The target is a glutaredoxin from Porcincola intestinalis, possibly one domain of the full protein: MKQVKAFILSGCPYCKKARLAYNELCENNASYREVPVDWILEDQQPDIADQYDYYYTPTMYVDEQKVYESHPGQTYEEIRDEVEKVLKAALA

The starting binder is a nanobody of 113 residues: EVQLVESGGGVVQPGGSLRLSCVASRIILSLVDVAWYRQTPGNQRDWLATIYTDGSTKYADSVKGRFTVSRDNAKNTVYLQMNSLRPEDTALYYCRDLGFQYWGQGTLVTVSS

Co-folded model of the target and the binder:
Amino acid sequence: MKQVKAFILSGCPYCKKARLAYNELCENNASYREVPVDWILEDQQPDIADQYDYYYTPTMYVDEQKVYESHPGQTYEEIRDEVEKVLKAALA
Amino acid sequence: EVQLVESGGGVVQPGGSLRLSCVASRIILSLVDVAWYRQTPGNQRDWLATIYTDGSTKYADSVKGRFTVSRDNAKNTVYLQMNSLRPEDTALYYCRDLGFQYWGQGTLVTVSS
């Protein structure tokens, strides 16, 4: 089982939606809850975030490979689909 | 469209000072946290400093004591005062709003003897 690193910012509305989507997905599928997800606050750990090649949060890596990076204008449903792709990639 | 524009970069000798500006249009900078970064070719960006909406600040260890971030809300501007500059400070410097995540185009700082 692969590890997920999810980079977020404290004041980011897309990050809030990603956390809500993650919770929804895990409530509806117990296998997703088994995926180890490390939620990394960029603003608290900028030295870790600086090692990764992203510009927008949330950004999610599966075993150090970027699977999802946000962009402005994403809907909740789009974010949920991307988070599900990340969880599926980690289970594969 | 939302725009962040950095200015104030240039060429300076080691030990010198520069003041960078980040001016925003169509976004009110006093309502978001703002951060400064720098980047050299072929490397990932480095976080330098953040000024929060409450006025508090945080700095990377590499610039603490030399760089100061400040805000002028009347001008919708965030500043980065850079003192005691070193050749390793040579980089493209960016501001970023941490709420809506707009980035500026960058302003080049070159420190050379």
């Amino acid at each position: 089982m692969k590890q997920v690193k999810a980079f977020i910012l404290s004041g980011c509305p897309y990050c809030k939606k990603a956390r809500l989507a993650y919770n929804e997905l895990c409530e509806n599928n117990a296998s997703y809850r088994e995926v180890p997800v490390d939620w990394i606050l960029e603003d608290q750990q900028p030295d870790i975030a600086d090692q990764y090649d992203y510009y927008y949060t949330p950004t999610m890596y599966v075993d150090e490979q970027k699977v999802y990076e946000s962009h402005p204008g994403q809907t909740y449903e789009e974010i949920r689909d991307e988070v599900e792709k990340v969880l599926k990639a980690a289970l594969a | 469209e939302v725009q962040l524009v950095e200015s104030g970069g240039g060429v300076v000798q080691p030990g010198g000072s520069l003041r960078l500006s980040c001016v925003a249009s169509r976004i009110i900078l006093s309502l978001v946290d703002v951060a400064w970064y720098r980047q050299t070719p072929g490397n990932q960006r480095d976080w330098l400093a953040t000024i929060y909406t409450d006025g508090s600040t945080k700095y990377a260890d590499s610039v603490k004591g030399r760089f100061t971030v400040s805000r002028d809300n009347a001008k919708n501007t965030v500043y980065l005062q850079m003192n005691s500059l070193r050749p390793e400070d040579t980089a493209l410097y960016y501001c970023r709003d941490l709420g809506f995540q707009y980035w500026g185009q960058g302003t080049l700082v070159t420190v050379s003897s």

The site has two neighbouring parts. One includes the target's Leu9 and the stretch from Gly11 to Tyr14, with Pro72 nearby. The other spans helix and loop from Glu42 to Thr57 and is rich in acidic residues and tyrosines. Numbering is sequential along each chain, without an antibody scheme, and all mutations are in the binder. Every structure and binding verdict here comes from computation, and none from experiment. Each step is compared with the current lead, the best design so far.

Problem 1. How does the starting design respond to p.Leu98Phe with p.Gln101Tyr, two aromatic substitutions in CDR3?

Solution. The pair ranks lower and is dropped. Neither the start nor the variant docks convincingly, so there are no reliable contacts to explain why.

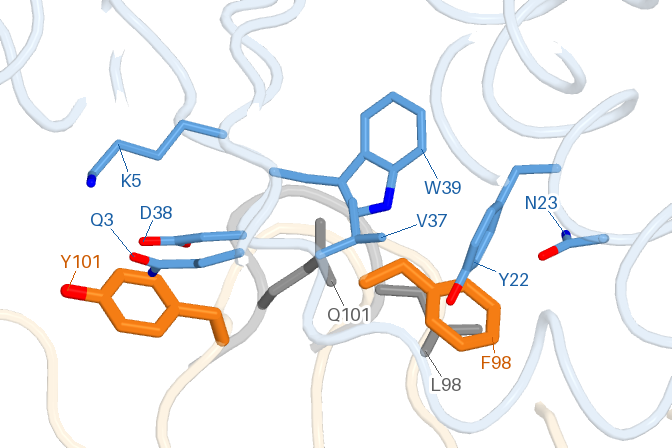
p.Leu98Phe and p.Gln101Tyr are overlaid near target Tyr22, Val37 and Trp39, with old side chains gray, new ones orange and target residues blue. Only one of the repeated predictions is pictured each time, with dashes for its possible hydrogen bonds; the text follows the consensus of the predictions, so the two can differ.

Problem 2. What happens with p.Leu98Val, a shorter side chain in CDR3?

Solution. Computed binding goes down. The placement is uncertain with either residue, which leaves the cause open.

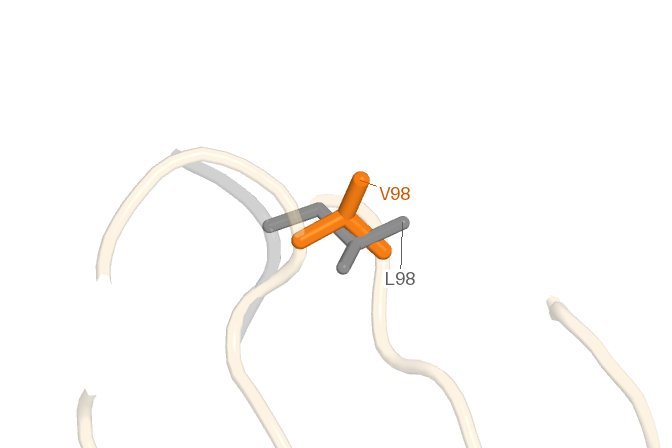
An overlay shows p.Leu98Val, with no target residue close enough to draw.

Problem 3. What about p.Leu98Met, which is unbranched and more flexible?

Solution. It also ranks lower. Again there is no dependable pose to interpret, and leucine stays.

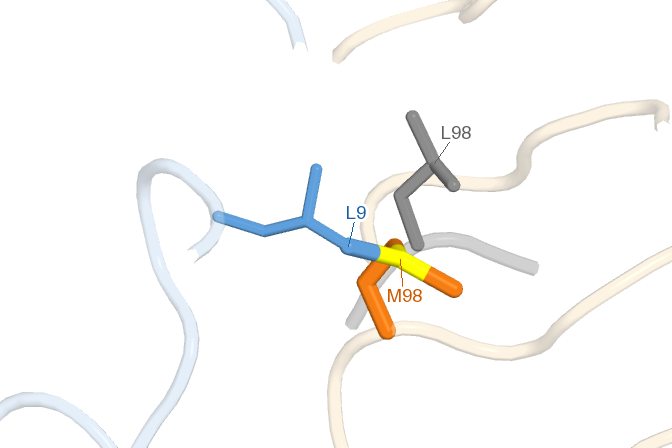
p.Leu98Met is shown with target Leu9.

Problem 4. What follows when p.Arg96Leu removes a positive charge at the base of CDR3?

Solution. The mutation is predicted to be damaging. With neither version docked reliably, no lost interaction can be identified.

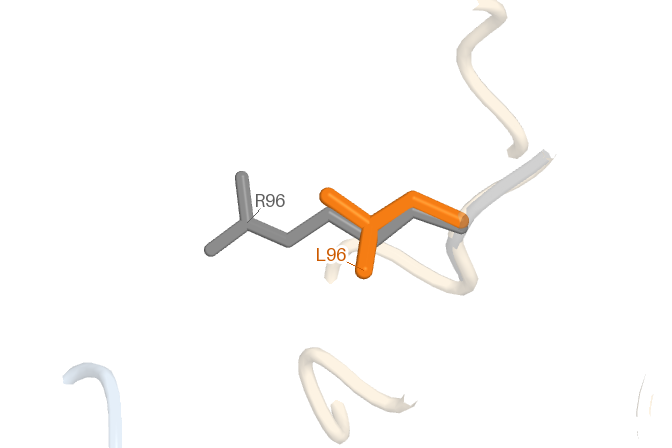
p.Arg96Leu appears in overlay, with no target residue in range.

Problem 5. How does p.Tyr52Arg in CDR2 fare together with p.Phe100Tyr in CDR3?

Solution. The pair ranks higher and becomes the current lead. A credible pose appears, in which the binder's Tyr100 rests against target Pro13 and Tyr14, while its Arg52 grazes target Asp43. Rings stack well on proline, and a positive charge may suit the acidic patch, but this step cannot apportion credit between the mutations.

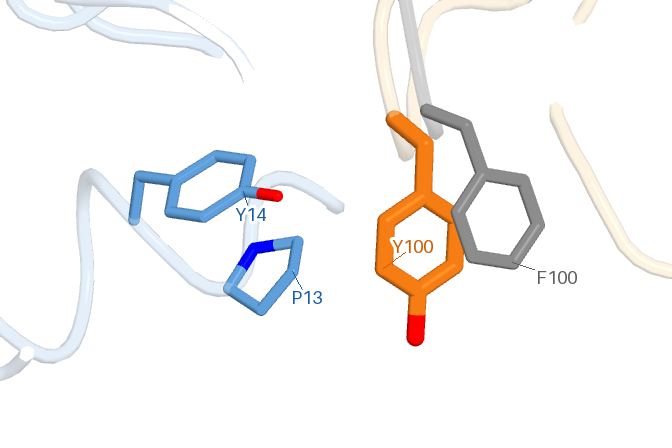
p.Phe100Tyr is shown beside target Pro13 and Tyr14.

Problem 6. What does p.Gly99Asp, a new carboxylate in CDR3, do?

Solution. Computed binding goes down steeply. Gly99 lightly contacts target Gly11, Cys12 and Pro13, whereas the aspartate variant has no reliable pose. A negative charge may be costly to shield from water against these uncharged residues.

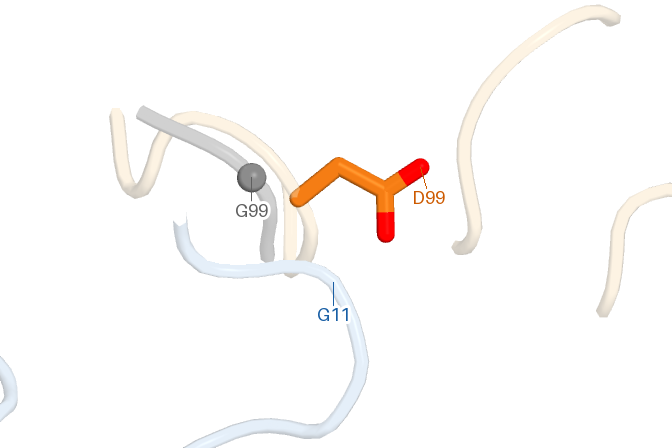
p.Gly99Asp is shown with target Gly11.

Problem 7. What comes of enlarging two CDR3 residues through p.Tyr100Trp and p.Gln101Tyr?

Solution. The variant ranks far lower. In the current lead, Tyr100 lies on target Pro13 and Tyr14. The binder's Gln101 fits against target Leu9, Tyr56 and Thr57, hydrogen bonding to both the backbone and side chain of Thr57. The variant no longer docks convincingly. Tyrosine probably cannot reproduce the amide's bonds, though either mutation could be responsible.

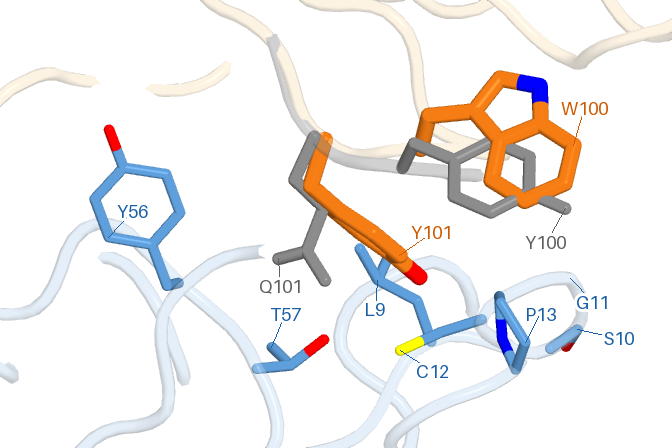
p.Tyr100Trp and p.Gln101Tyr are overlaid near target Leu9, Pro13, Tyr56 and Thr57.

Problem 8. How does p.Leu98Val behave in the current lead?

Solution. It is predicted to be severely damaging. The binder's Leu98 makes a hydrophobic contact with target Leu9, and with valine the pose becomes uncertain. Since methionine also ranked lower in the starting design, leucine's particular shape may matter as well as its hydrophobicity.

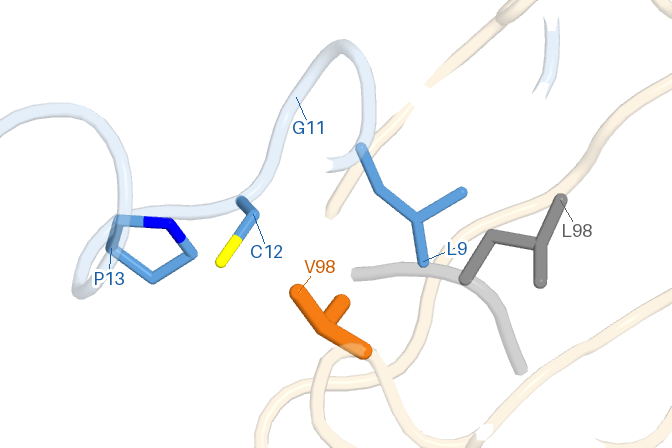
p.Leu98Val is shown with target Leu9, Gly11, Cys12 and Pro13.

Problem 9. What is the effect of p.Gly99Tyr, which adds a large ring to CDR3?

Solution. Computed binding goes up sharply, and this becomes the current lead. Glycine's faint contacts give way to Tyr99 lying against target Gly11, whose lack of a side chain lets a ring approach the backbone. Elsewhere, the binder's framework Arg45 gains a hydrogen bond to the backbone of target Ala49, while its Tyr100 stops packing against target Pro13. The benefit may therefore include a wider adjustment of the interface. It also suggests that aspartate's problem was its charge rather than its size.

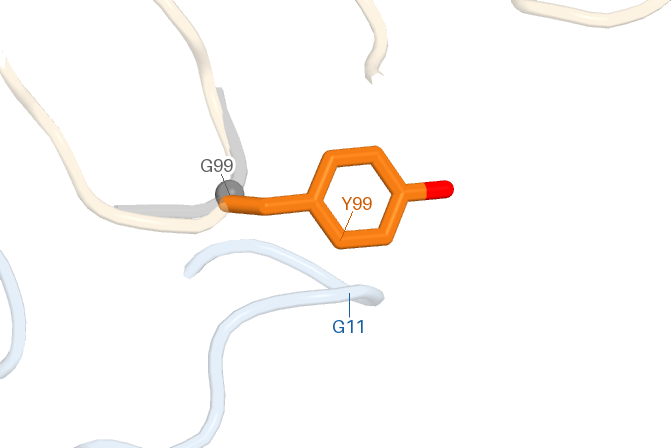
p.Gly99Tyr is shown with target Gly11.

Problem 10. What happens when p.Tyr100Phe and p.Gln101Leu strip two polar groups from CDR3?

Solution. The pair ranks much lower, with no trustworthy pose. The binder's Tyr100 now only skims target Tyr14 and Pro72, while its Gln101 still bonds to target Thr57. A leucine side chain cannot hydrogen bond, which is a plausible cause, but the missing tyrosine hydroxyl may also count.

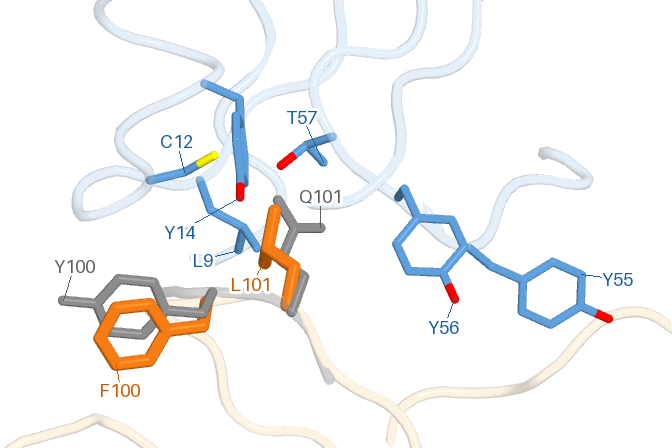
p.Tyr100Phe and p.Gln101Leu are overlaid near target Leu9, Tyr14, Tyr56 and Thr57.

Problem 11. How does p.Arg96Tyr, an aromatic residue at the base of CDR3, fare?

Solution. Computed binding falls a long way. The binder's Arg96 forms a salt bridge with target Glu42 and a hydrogen bond to the backbone of target Tyr55. Tyrosine cannot supply the charge, which may explain why the docking becomes unreliable.

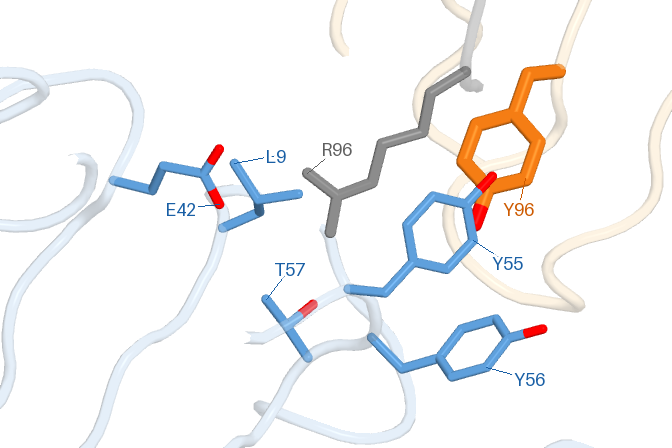
p.Arg96Tyr is shown with target Glu42, Tyr55 and Tyr56.

Problem 12. What results from combining p.Arg96Leu with p.Leu98Tyr in CDR3?

Solution. The combination is predicted to be highly damaging. It replaces both the arginine paired with target Glu42 and the leucine resting on target Leu9, and no convincing pose remains. The two effects cannot be separated.

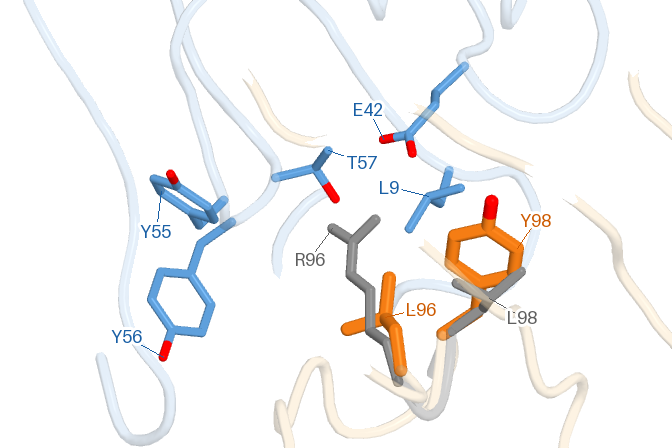
p.Arg96Leu and p.Leu98Tyr are overlaid near target Leu9, Glu42 and Tyr55.

Problem 13. What does a proline in CDR3, p.Tyr100Pro, do?

Solution. It ranks far lower and leaves the placement uncertain. Tyr100's slight contacts with target Tyr14 and Pro72 hardly account for that. The ring may help shape the loop, and proline also restricts the backbone.

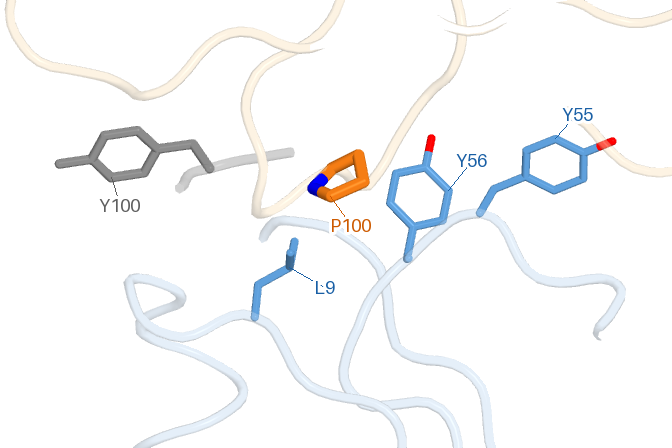
p.Tyr100Pro is overlaid near target Leu9, Tyr55 and Tyr56.

Problem 14. What about two phenylalanines in CDR3, p.Leu98Phe and p.Tyr100Phe?

Solution. Computed binding goes down heavily, and the pose is no longer dependable. Phenylalanine may fit target Leu9 less well than leucine does, or the hydroxyl of the binder's Tyr100 may matter despite that residue's light contacts. Neither mutation is tested alone.

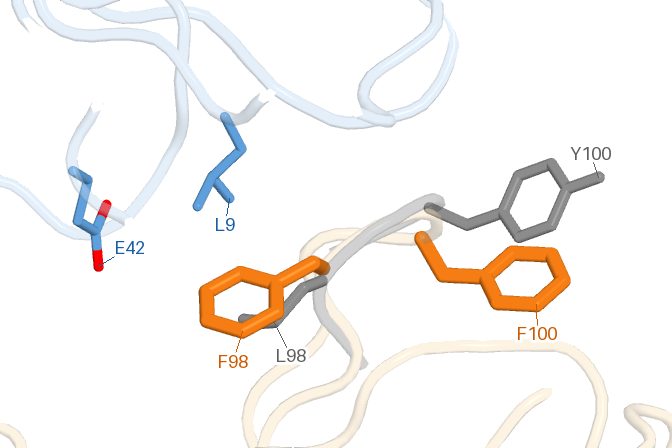
p.Leu98Phe and p.Tyr100Phe are overlaid near target Leu9 and Glu42.

Problem 15. How does the current lead take p.Tyr100Asp, an acid in place of a ring?

Solution. The variant ranks far lower and has no settled pose. As with proline, losing a light touch on target Tyr14 and Pro72 explains little. Together, the two results suggest a structural role for this tyrosine.

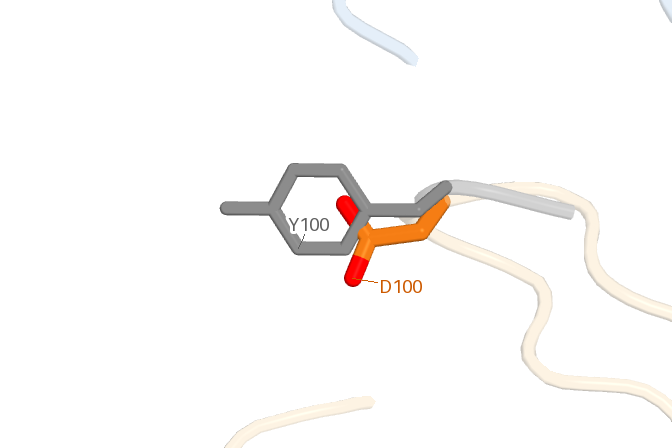
p.Tyr100Asp appears in overlay, with no target residue near enough to draw.

Problem 16. What follows from p.Arg96Val, a small hydrophobic side chain in CDR3?

Solution. It is predicted to be very damaging, and the docking again becomes doubtful. Valine cannot replace arginine's bonds to target Glu42 and Tyr55. Tyrosine, leucine and valine differ in size but all lack charge, so the salt bridge is probably what counts.

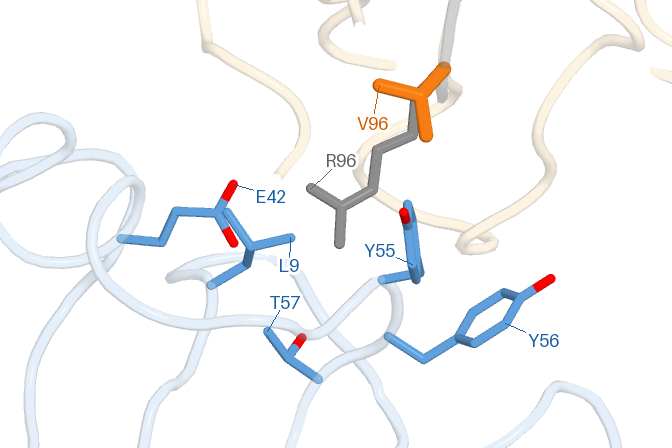
p.Arg96Val is overlaid near target Glu42, Tyr55 and Tyr56.

Problem 17. What is the effect of p.Leu31Asp, which puts an acid into CDR1?

Solution. The mutation is predicted to be advantageous and is kept. Neither residue makes steady contact with the target, so the contacts offer no explanation. An indirect effect on the binder's loops is possible.

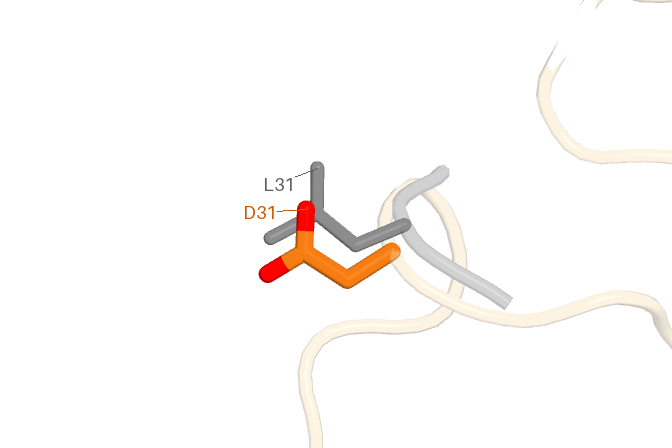
p.Leu31Asp is shown, with no target residue close enough to draw.

The best design carries p.Leu31Asp, p.Tyr52Arg, p.Gly99Tyr and p.Phe100Tyr. It ranks far higher than the start, and its interface is predicted with moderate confidence.

Its sequence is: EVQLVESGGGVVQPGGSLRLSCVASRIILSDVDVAWYRQTPGNQRDWLATIRTDGSTKYADSVKGRFTVSRDNAKNTVYLQMNSLRPEDTALYYCRDLYYQYWGQGTLVTVSS

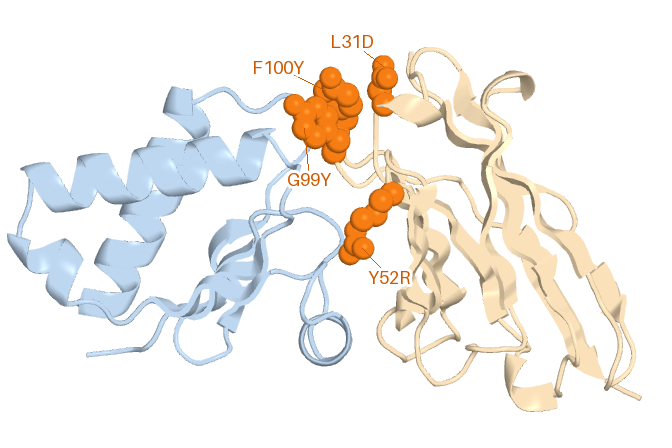
The whole final complex shows the target in pale blue and the binder in pale orange, with side chains that differ from the start as orange spheres.

Much of the modelled interface comes from framework residues that no step mutates. The binder's Arg45 forms a salt bridge with target Glu42, bonds to the backbone of target Ala49, Tyr52 and Tyr54, and lies against target Tyr54 and Tyr55. The binder's Tyr37 and Gln39 hydrogen bond to target Glu42 and Tyr55, respectively. Its Trp47 covers target Pro46, and its Trp103 rests on target Tyr55 and Tyr56. Its Asp46 sits near target Asp50, a possible repulsion that remains untested.

The predictions favor a binder that keeps this framework face and presents a specific CDR3: arginine at 96 for target Glu42, leucine at 98 for target Leu9, tyrosine at 99 over target Gly11, and glutamine at 101 to hydrogen bond with target Thr57, although 101 is only ever changed in pairs. They also favor tyrosine at 100 and aspartate at 31, for reasons the contacts leave unclear. They argue against removing the charge at 96, reshaping the leucine at 98, placing aspartate at 99 or 100, and putting proline at 100.